Substitutions in a minibinder against a bacterial mobilisation domain protein

A phenylalanine stands out as the only aromatic residue in this binding site, which lies mostly along the helices of a mobilisation domain-containing protein from Actinomycetes. The binder has 72 residues and meets it with two helices. All structures and binding effects here are computed predictions, not measurements.

Target sequence: MTDQNLDAWQFTCRLNADRADYVRALSDRLEISAAETVRLALDVLTDRVPPSVLEELRELPPETRKELARLTQEVNKIGTNVNQAVRAVNTRVVDEMFILEAEEDGADPEEIEKKRAELGDLRAVIKREMQEVFLELVRLRGELEAACQS

Starting binder: SSTIKEYLREIKEHVEELLEMVKELIASVDEDDDEDDDDEERKEEREEEKELYEKIEKGLEIILEILDAFLQ

Modelled complex:
Amino acid sequence: MTDQNLDAWQFTCRLNADRADYVRALSDRLEISAAETVRLALDVLTDRVPPSVLEELRELPPETRKELARLTQEVNKIGTNVNQAVRAVNTRVVDEMFILEAEEDGADPEEIEKKRAELGDLRAVIKREMQEVFLELVRLRGELEAACQS
Amino acid sequence: SSTIKEYLREIKEHVEELLEMVKELIASVDEDDDEDDDDEERKEEREEEKELYEKIEKGLEIILEILDAFLQ
Repeated sequence: MTDQNLDAWQFTCRLNADRADYVRALSDRLEISAAETVRLALDVLTDRVPPSVLEELRELPPETRKELARLTQEVNKIGTNVNQAVRAVNTRVVDEMFILEAEEDGADPEEIEKKRAELGDLRAVIKREMQEVFLELVRLRGELEAACQS
Repeated sequence: SSTIKEYLREIKEHVEELLEMVKELIASVDEDDDEDDDDEERKEEREEEKELYEKIEKGLEIILEILDAFLQ
């Protein structure tokens, strides 16, 4: 049994010939790795990307496929980070209420200060993730604007 | 080209959902409008958070405008 960090999970599986051929063909057309192709398929499975997008991507010209896949991946990254920020904001609200209640109940001031430091750490994480979203948006905008001018 | 437009419409819908979520985050910061005013450090952090969310909101709006241009 692995004691690896659940934030990043690594596993190995065997693909039959049909699935392996599909992954290779899509990876070649999109000019992305096999691992990235599997991650895209998982995005379809989790309703981040509709299944018909994969079928159409196989038939599009290679340059168009690459640009569309990149757009999809950027939007999915943004969505993941926004969802994480929403969950972290909800956690922050609950923790702030807990601190106020603990202060009214006469909790140890050192323990209250420790909890406030943990909220600061949580806020720093939220800020870092949303700053990455902003940078991803700037990059995506630049790519789309360049495509418009072609 | 019309096939590409179908995919771009689905991506646009996803971006619209994200925009609504970010608008809700901004509104939640505005609702928190001074019950902790005697904690200056918290107030500054909330203002920084709101500014970042507003930048993200504007970025998403620009992406939607560009997607609309592709969909014409």

Each round makes substitutions in the baseline, the best design so far, and is compared with it.

Round 1. The binder's Thr3, which has no steady target contact, goes to Ile, and Glu49, which forms a salt bridge with target Arg92, goes to Arg. Binding is expected to fall sharply, so the baseline stays. The variant cannot be placed on the target with confidence. Repulsion between the new arginine and Arg92 is a plausible cause, but the effect of Ile3 cannot be separated from it.

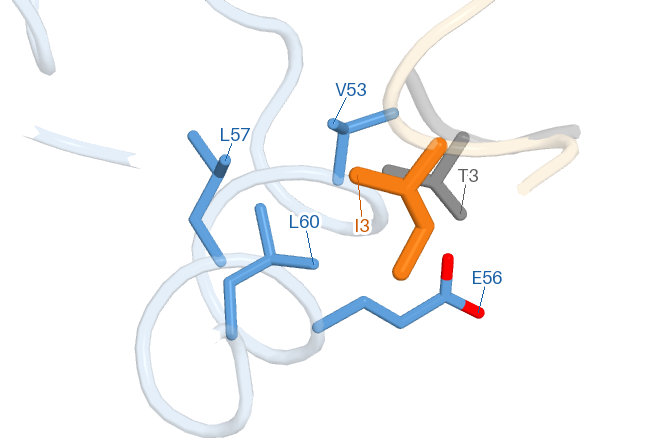
Thr3 to Ile, with the old side chain in gray, the new one in orange, and target Val53, Glu56, Leu57 and Leu60 in blue. The close-ups each come from a single predicted structure, whose polar contacts are dashed; only those that persist from model to model count as bonds in the text.

Round 2. Binder Leu25 to Glu is paired with Lys55 to Arg. The leucine rests on target Val86 and Val89, the lysine on Phe134. Predicted binding heads steeply downward, and both are discarded. No reliable pose emerges. Arginine keeps lysine's charge and long stem, so the likelier culprit is the glutamate, whose charge would be costly to bury against valines.

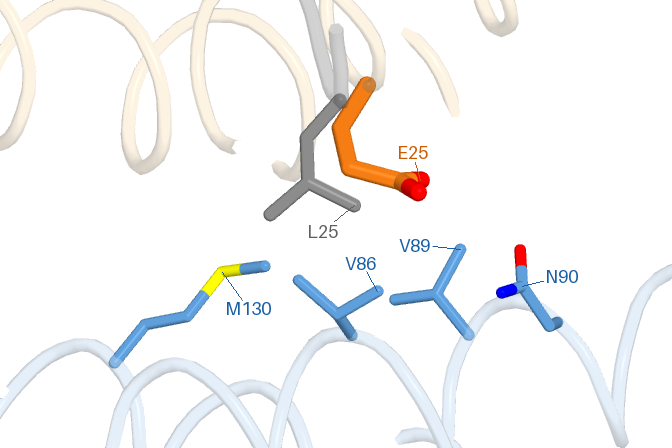
Leu25 to Glu, with target Val86, Val89, Asn90 and Met130.

Round 3. The binder's Tyr53, lying against target Met130, becomes Leu, and Lys55, against Phe134, becomes Tyr. This variant is predicted to show weaker binding than the baseline and is set aside. Both new residues keep the old partners, and binder Ile11 gains target Val75, but binder Ile56 loses Phe134. The added ring may draw Phe134 away from Ile56, or Leu53 may cover Met130 less well.

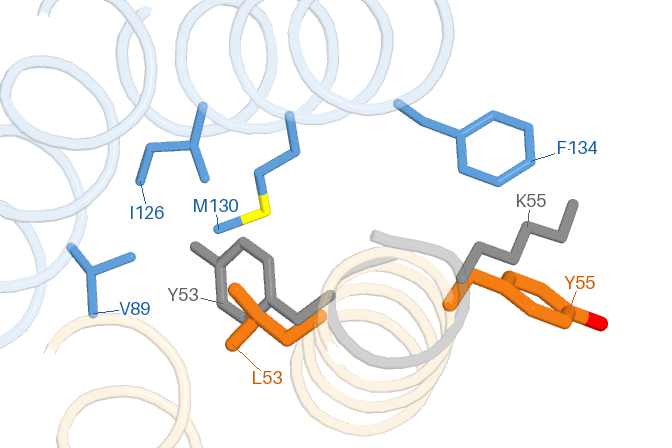
Tyr53 to Leu and Lys55 to Tyr, with target Val89, Ile126, Met130 and Phe134.

Round 4. Binder Tyr7, which packs against target Leu68, is changed to Val. With this substitution, modelled engagement with the target is enhanced, and the variant becomes the baseline. Valine still reaches Leu68, while a distant salt bridge between binder Glu45 and target Arg123 disappears. No added contact explains the gain; perhaps a compact side chain lets the first helix settle more comfortably.

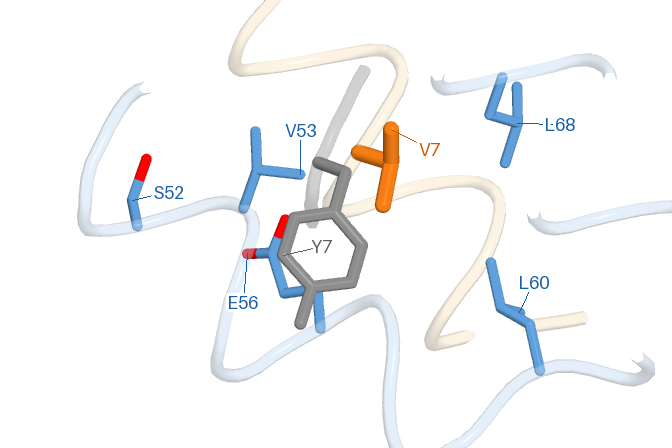
Tyr7 to Val, with target Val53, Glu56, Leu60 and Leu68.

Round 5. The binder takes Leu8 to Tyr and Ser28 to Gln. The leucine only grazes target Leu68 and Leu71, and the serine just brushes Val89. For this pair, binding is expected to rise, and both are carried forward. Tyr8 now packs against Leu68 and Leu71, Gln28 reaches target Val93, and binder Asp32 gains a salt bridge with target Arg92. Larger side chains probably close gaps at both ends of the first helix, though their separate shares are unknown.

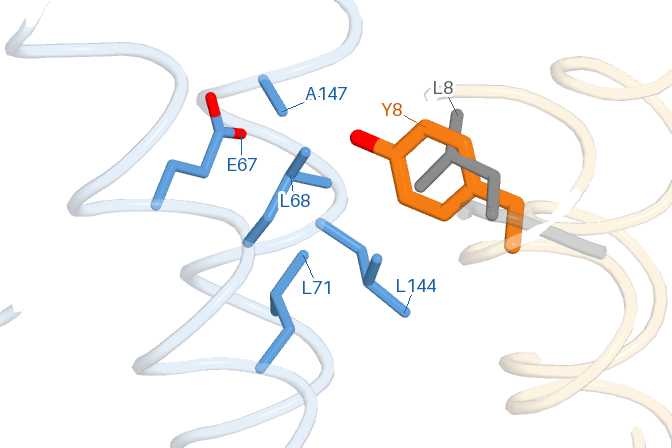
Leu8 to Tyr, with target Leu68, Leu71, Leu144 and Ala147.

Round 6. Binder Ile4, which touches target Leu60 and Thr64, goes to Phe, and Tyr8, on Leu68 and Leu71, goes to Arg. The predicted direction of binding is downward, so the baseline is unchanged. Phe4 contacts Thr64 and Leu68 but leaves Leu60, and Arg8 makes only glancing contact with Leu68. A flexible, charged side chain is probably a poor replacement for a ring among leucines, although the bulk of Phe4 may also cost something.

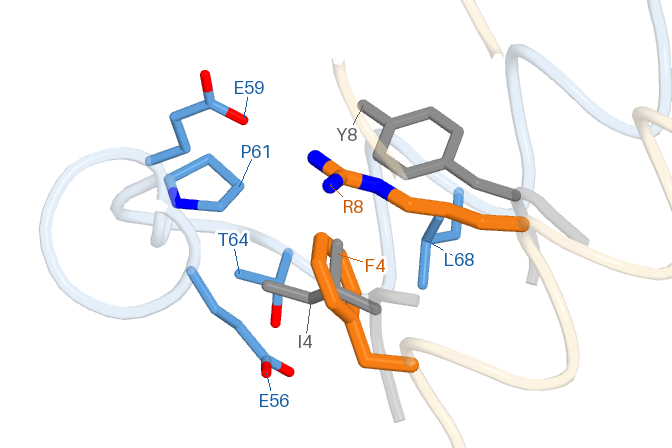
Ile4 to Phe and Tyr8 to Arg, with the old binder laid onto the new pose and target Glu56, Pro61, Thr64 and Leu68 drawn.

Round 7. Binder Thr3, which by now leans on target Glu56, becomes Ala. The alanine variant is predicted to show stronger binding, and it takes over as the baseline. Ala3 packs against Glu56 and Leu57, with a backbone hydrogen bond to Glu56. Binder Ile4 also gains target Leu68, and binder Glu6 gains target Val53. Removing a branched side chain seems to let the helix tip approach more closely.

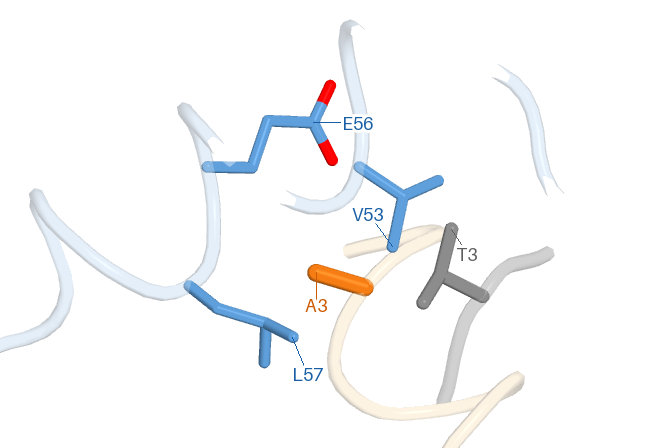
Thr3 to Ala, with target Val53, Glu56 and Leu57.

Round 8. The binder's Leu52, which sits on target Met130 and Gln131, changes to Ile. Engagement is expected to be impaired, and leucine stays. Ile52 keeps Met130 but trades Gln131 for Lys127. The two side chains are isomers, so shape is the probable reason: isoleucine branches nearer the backbone, which may fit this surface, and the helix itself, less well.

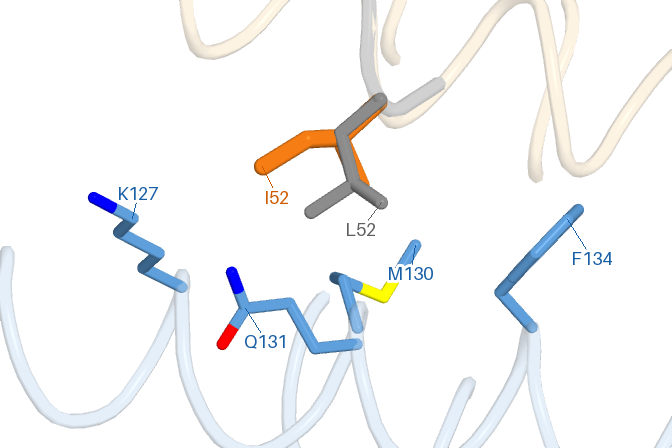
Leu52 to Ile, with target Lys127, Met130, Gln131 and Phe134.

Round 9. Binder Leu18 to Ile comes with Gly59 to Val. The leucine lies on target Ile78, Gly79 and Val82, while the glycine has no steady partner. Binding is expected to rise, and both substitutions enter the baseline. Ile18 keeps the same partners, and Val59 packs against target Phe134, Leu137 and Val138. Binder Tyr8 gains target Cys148, while binder Ile56 loses Val133 and Leu137, and binder Ile63 also loses Leu137. Giving position 59 a nonpolar side chain plausibly helps, but Ile18 may contribute too.

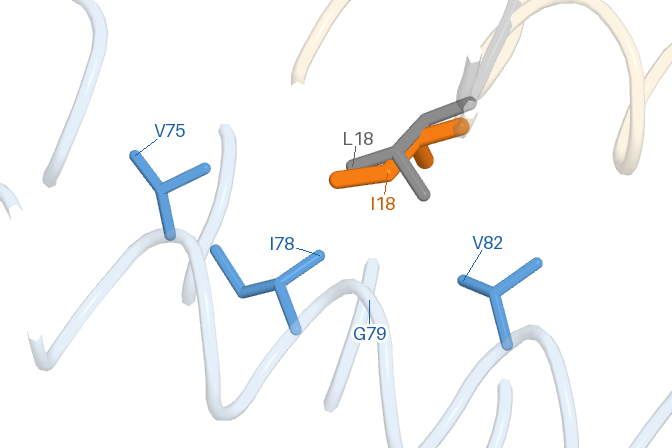
Leu18 to Ile, with target Val75, Ile78, Gly79 and Val82.

Round 10. Binder Glu10, close to the like charge of target Asp43, goes to Asp, and Phe70, on target Cys148, goes to Leu. Predicted binding shows no real movement, so neither is kept. Asp10 has no steady contact, and Leu70 touches Ala147 and Cys148. Binder Ile63 regains target Leu137, but Tyr8 loses target Leu144 and Cys148. Relief from repulsion may offset lost packing, or neither may matter much.

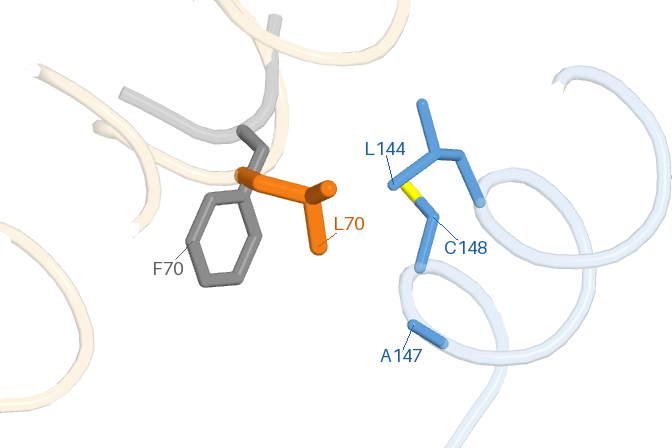
Phe70 to Leu, with target Leu144, Ala147 and Cys148.

Round 11. The binder's Ile63, packed against target Leu140 and Arg141, becomes Met. This variant is predicted to bind on par with the baseline, which stands. Methionine keeps Arg141 and exchanges Leu140 for Leu137 and Leu144, with small contact shifts elsewhere. This stretch of the target appears to accept either nonpolar shape.

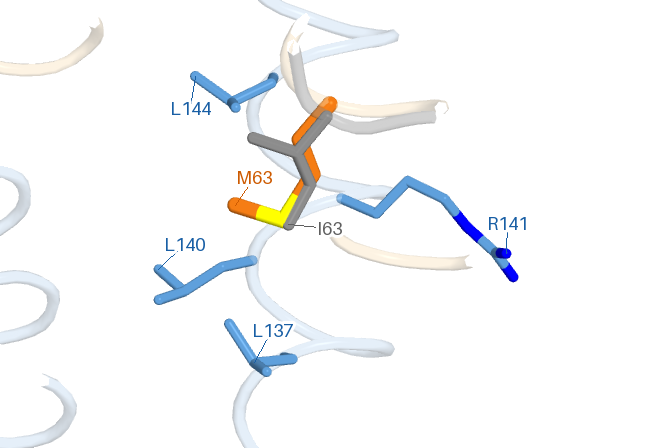
Ile63 to Met, with target Leu137, Leu140, Arg141 and Leu144.

Round 12. Binder Ile11, in contact with target Leu71, is changed to Val. Modelled engagement is preserved, and the baseline keeps isoleucine. Valine still packs against Leu71, which suggests that isoleucine's extra carbon adds little here.

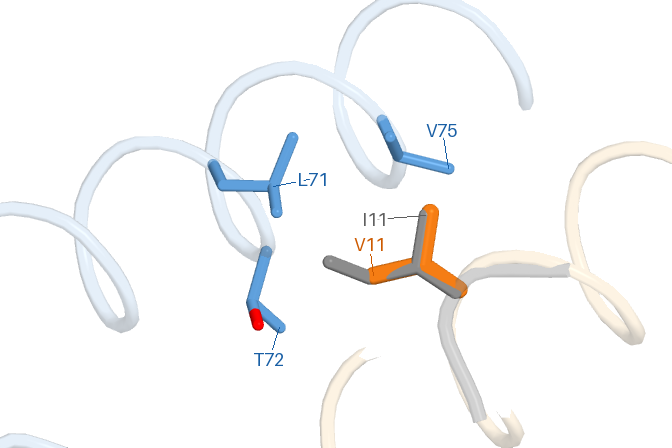
Ile11 to Val, with target Leu71, Thr72 and Val75.

Round 13. Binder Val59, which meets target Phe134, Leu137 and Val138, goes to Ala. Binding is expected to hold, and valine stays. Ala59 touches only Leu137, but binder Ile56 recovers Val133 and Leu137, and Ile63 recovers Leu137. The neighbors seem to compensate, so valine's wider reach is unlikely to explain round 9 by itself. That gain may have come from replacing helix-weakening glycine, from Ile18, or from both.

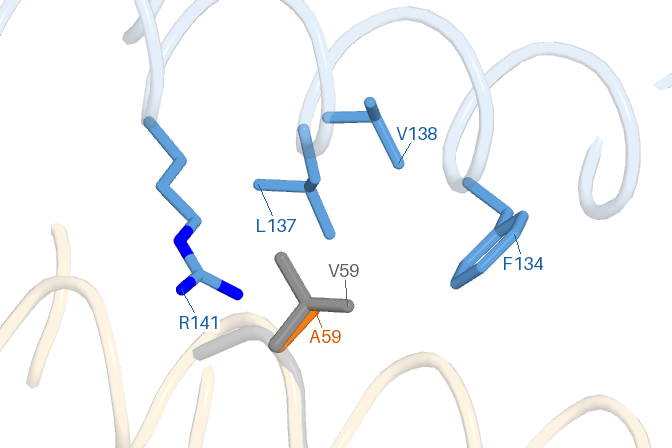
Val59 to Ala, with target Phe134, Leu137, Val138 and Arg141.

Round 14. The binder's Ile4, on target Leu60, Thr64 and Leu68, becomes Val. Predicted binding stays level, and the substitution is not adopted. Val4 gives up Thr64 but holds both leucines, probably the more useful partners. Farther away, binder Glu49 gains a salt bridge with target Arg123.

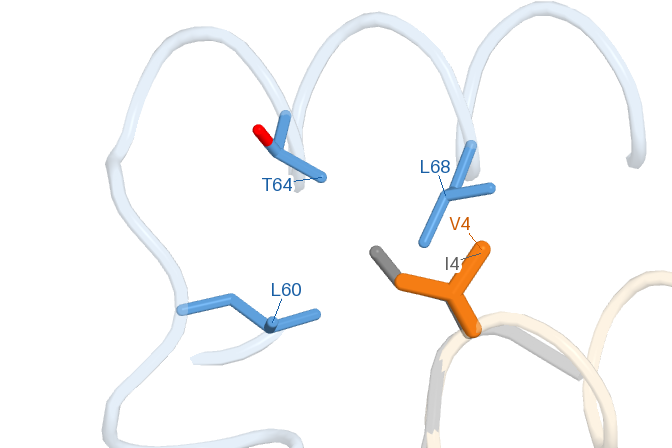
Ile4 to Val, with target Leu60, Thr64 and Leu68.

Round 15. Binder Glu10 to Asp is combined with Glu13 to Gly. Glu10 lies near target Asp43, and Glu13 has no steady contact. The variant matches the baseline in computed binding and is not kept. Asp10 now lies near another acid, target Glu36, and Gly13 stays clear of the target. Binder His14 loses its packing and hydrogen bond with target Asn76, while binder Leu25 gains target Met130. These shifts appear to be minor or to cancel.

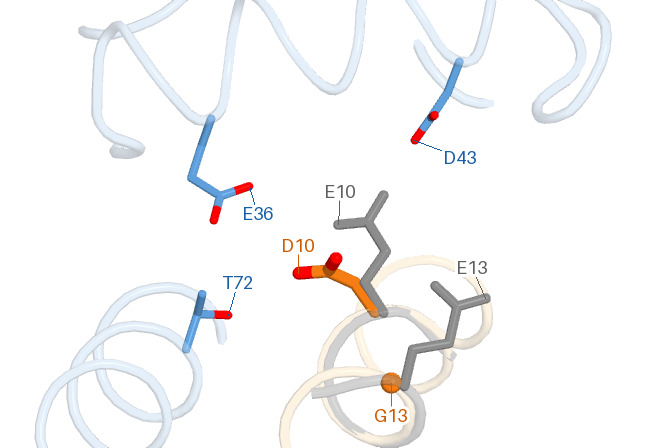
Glu10 to Asp and Glu13 to Gly, with target Glu36, Asp43 and Thr72.

Round 16. Binder Glu10, near target Asp43, goes to Asp, and Glu49, salt-bridged to target Arg92, goes to Ala. Engagement is expected to be preserved, leaving the baseline in place. Neither new residue has a steady contact, though binder Leu25 gains target Met130 and Leu52 gains Phe134. The bridge looks dispensable in this design, perhaps because binder Asp32 also pairs with Arg92. Round 1 may therefore reflect the added positive charge, or Ile3, more than the lost bridge.

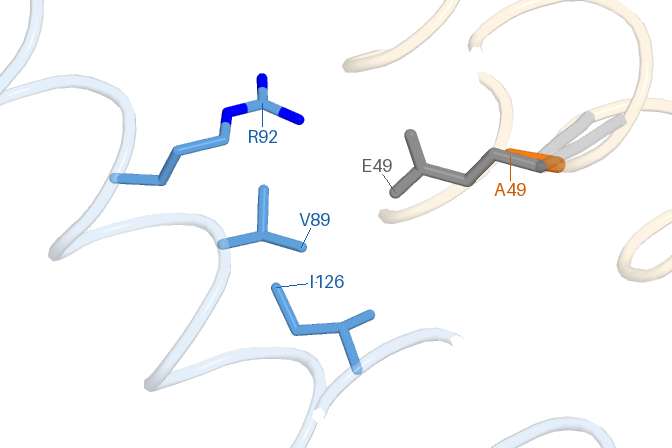
Glu49 to Ala, with target Val89, Arg92 and Ile126.

The best design is the baseline from round 9, carrying Thr3 to Ala, Tyr7 to Val, Leu8 to Tyr, Leu18 to Ile, Ser28 to Gln and Gly59 to Val. It is predicted to bind far better than the starting binder, with a confidently modelled interface.

Final binder: SSAIKEVYREIKEHVEEILEMVKELIAQVDEDDDEDDDDEERKEEREEEKELYEKIEKVLEIILEILDAFLQ

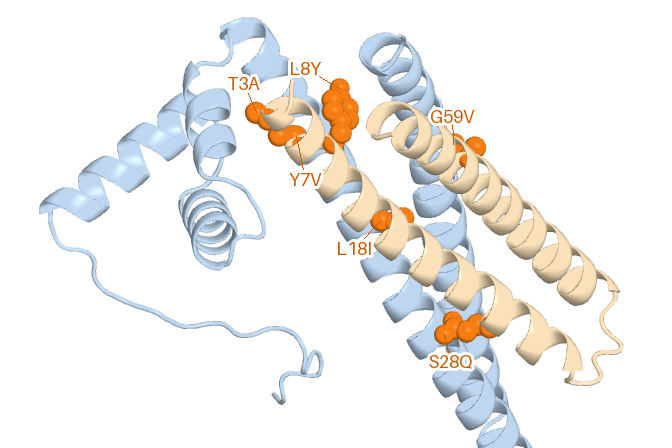
The whole final complex, with the target in pale blue, the binder in pale orange and the side chains that differ from the start as orange spheres.

For this target, the predictions favor well-fitted nonpolar packing along both binder helices. On the first, they favor a small Ala3 beside target Glu56 and Leu57, compact Ile or Val at positions 4 and 11, and Val at 7, facing target Leu60, Leu68 and Leu71. The ring of Tyr8 links those last two leucines with Leu144 and Cys148. Binder Ile18, Met21 and Leu25 continue the strip from target Ile78 to Val89, with Gln28 at its end.

On the second helix, binder Leu52, Tyr53, Lys55 and Ile56 cover target Met130 and Phe134, and leucine is preferred to isoleucine at 52. Position 59 takes Val or Ala, 63 takes Ile or Met, and 70 appears to take Phe or Leu. Target Arg92 seems suited to a nearby acid, though Glu49 need not supply it.

The predictions argue against bulk at position 7. Less certainly, because these came in pairs, they also discourage charge at 8 or 25, arginine at 49, large side chains at 3 or 4, and moving the tyrosine from 53 to 55.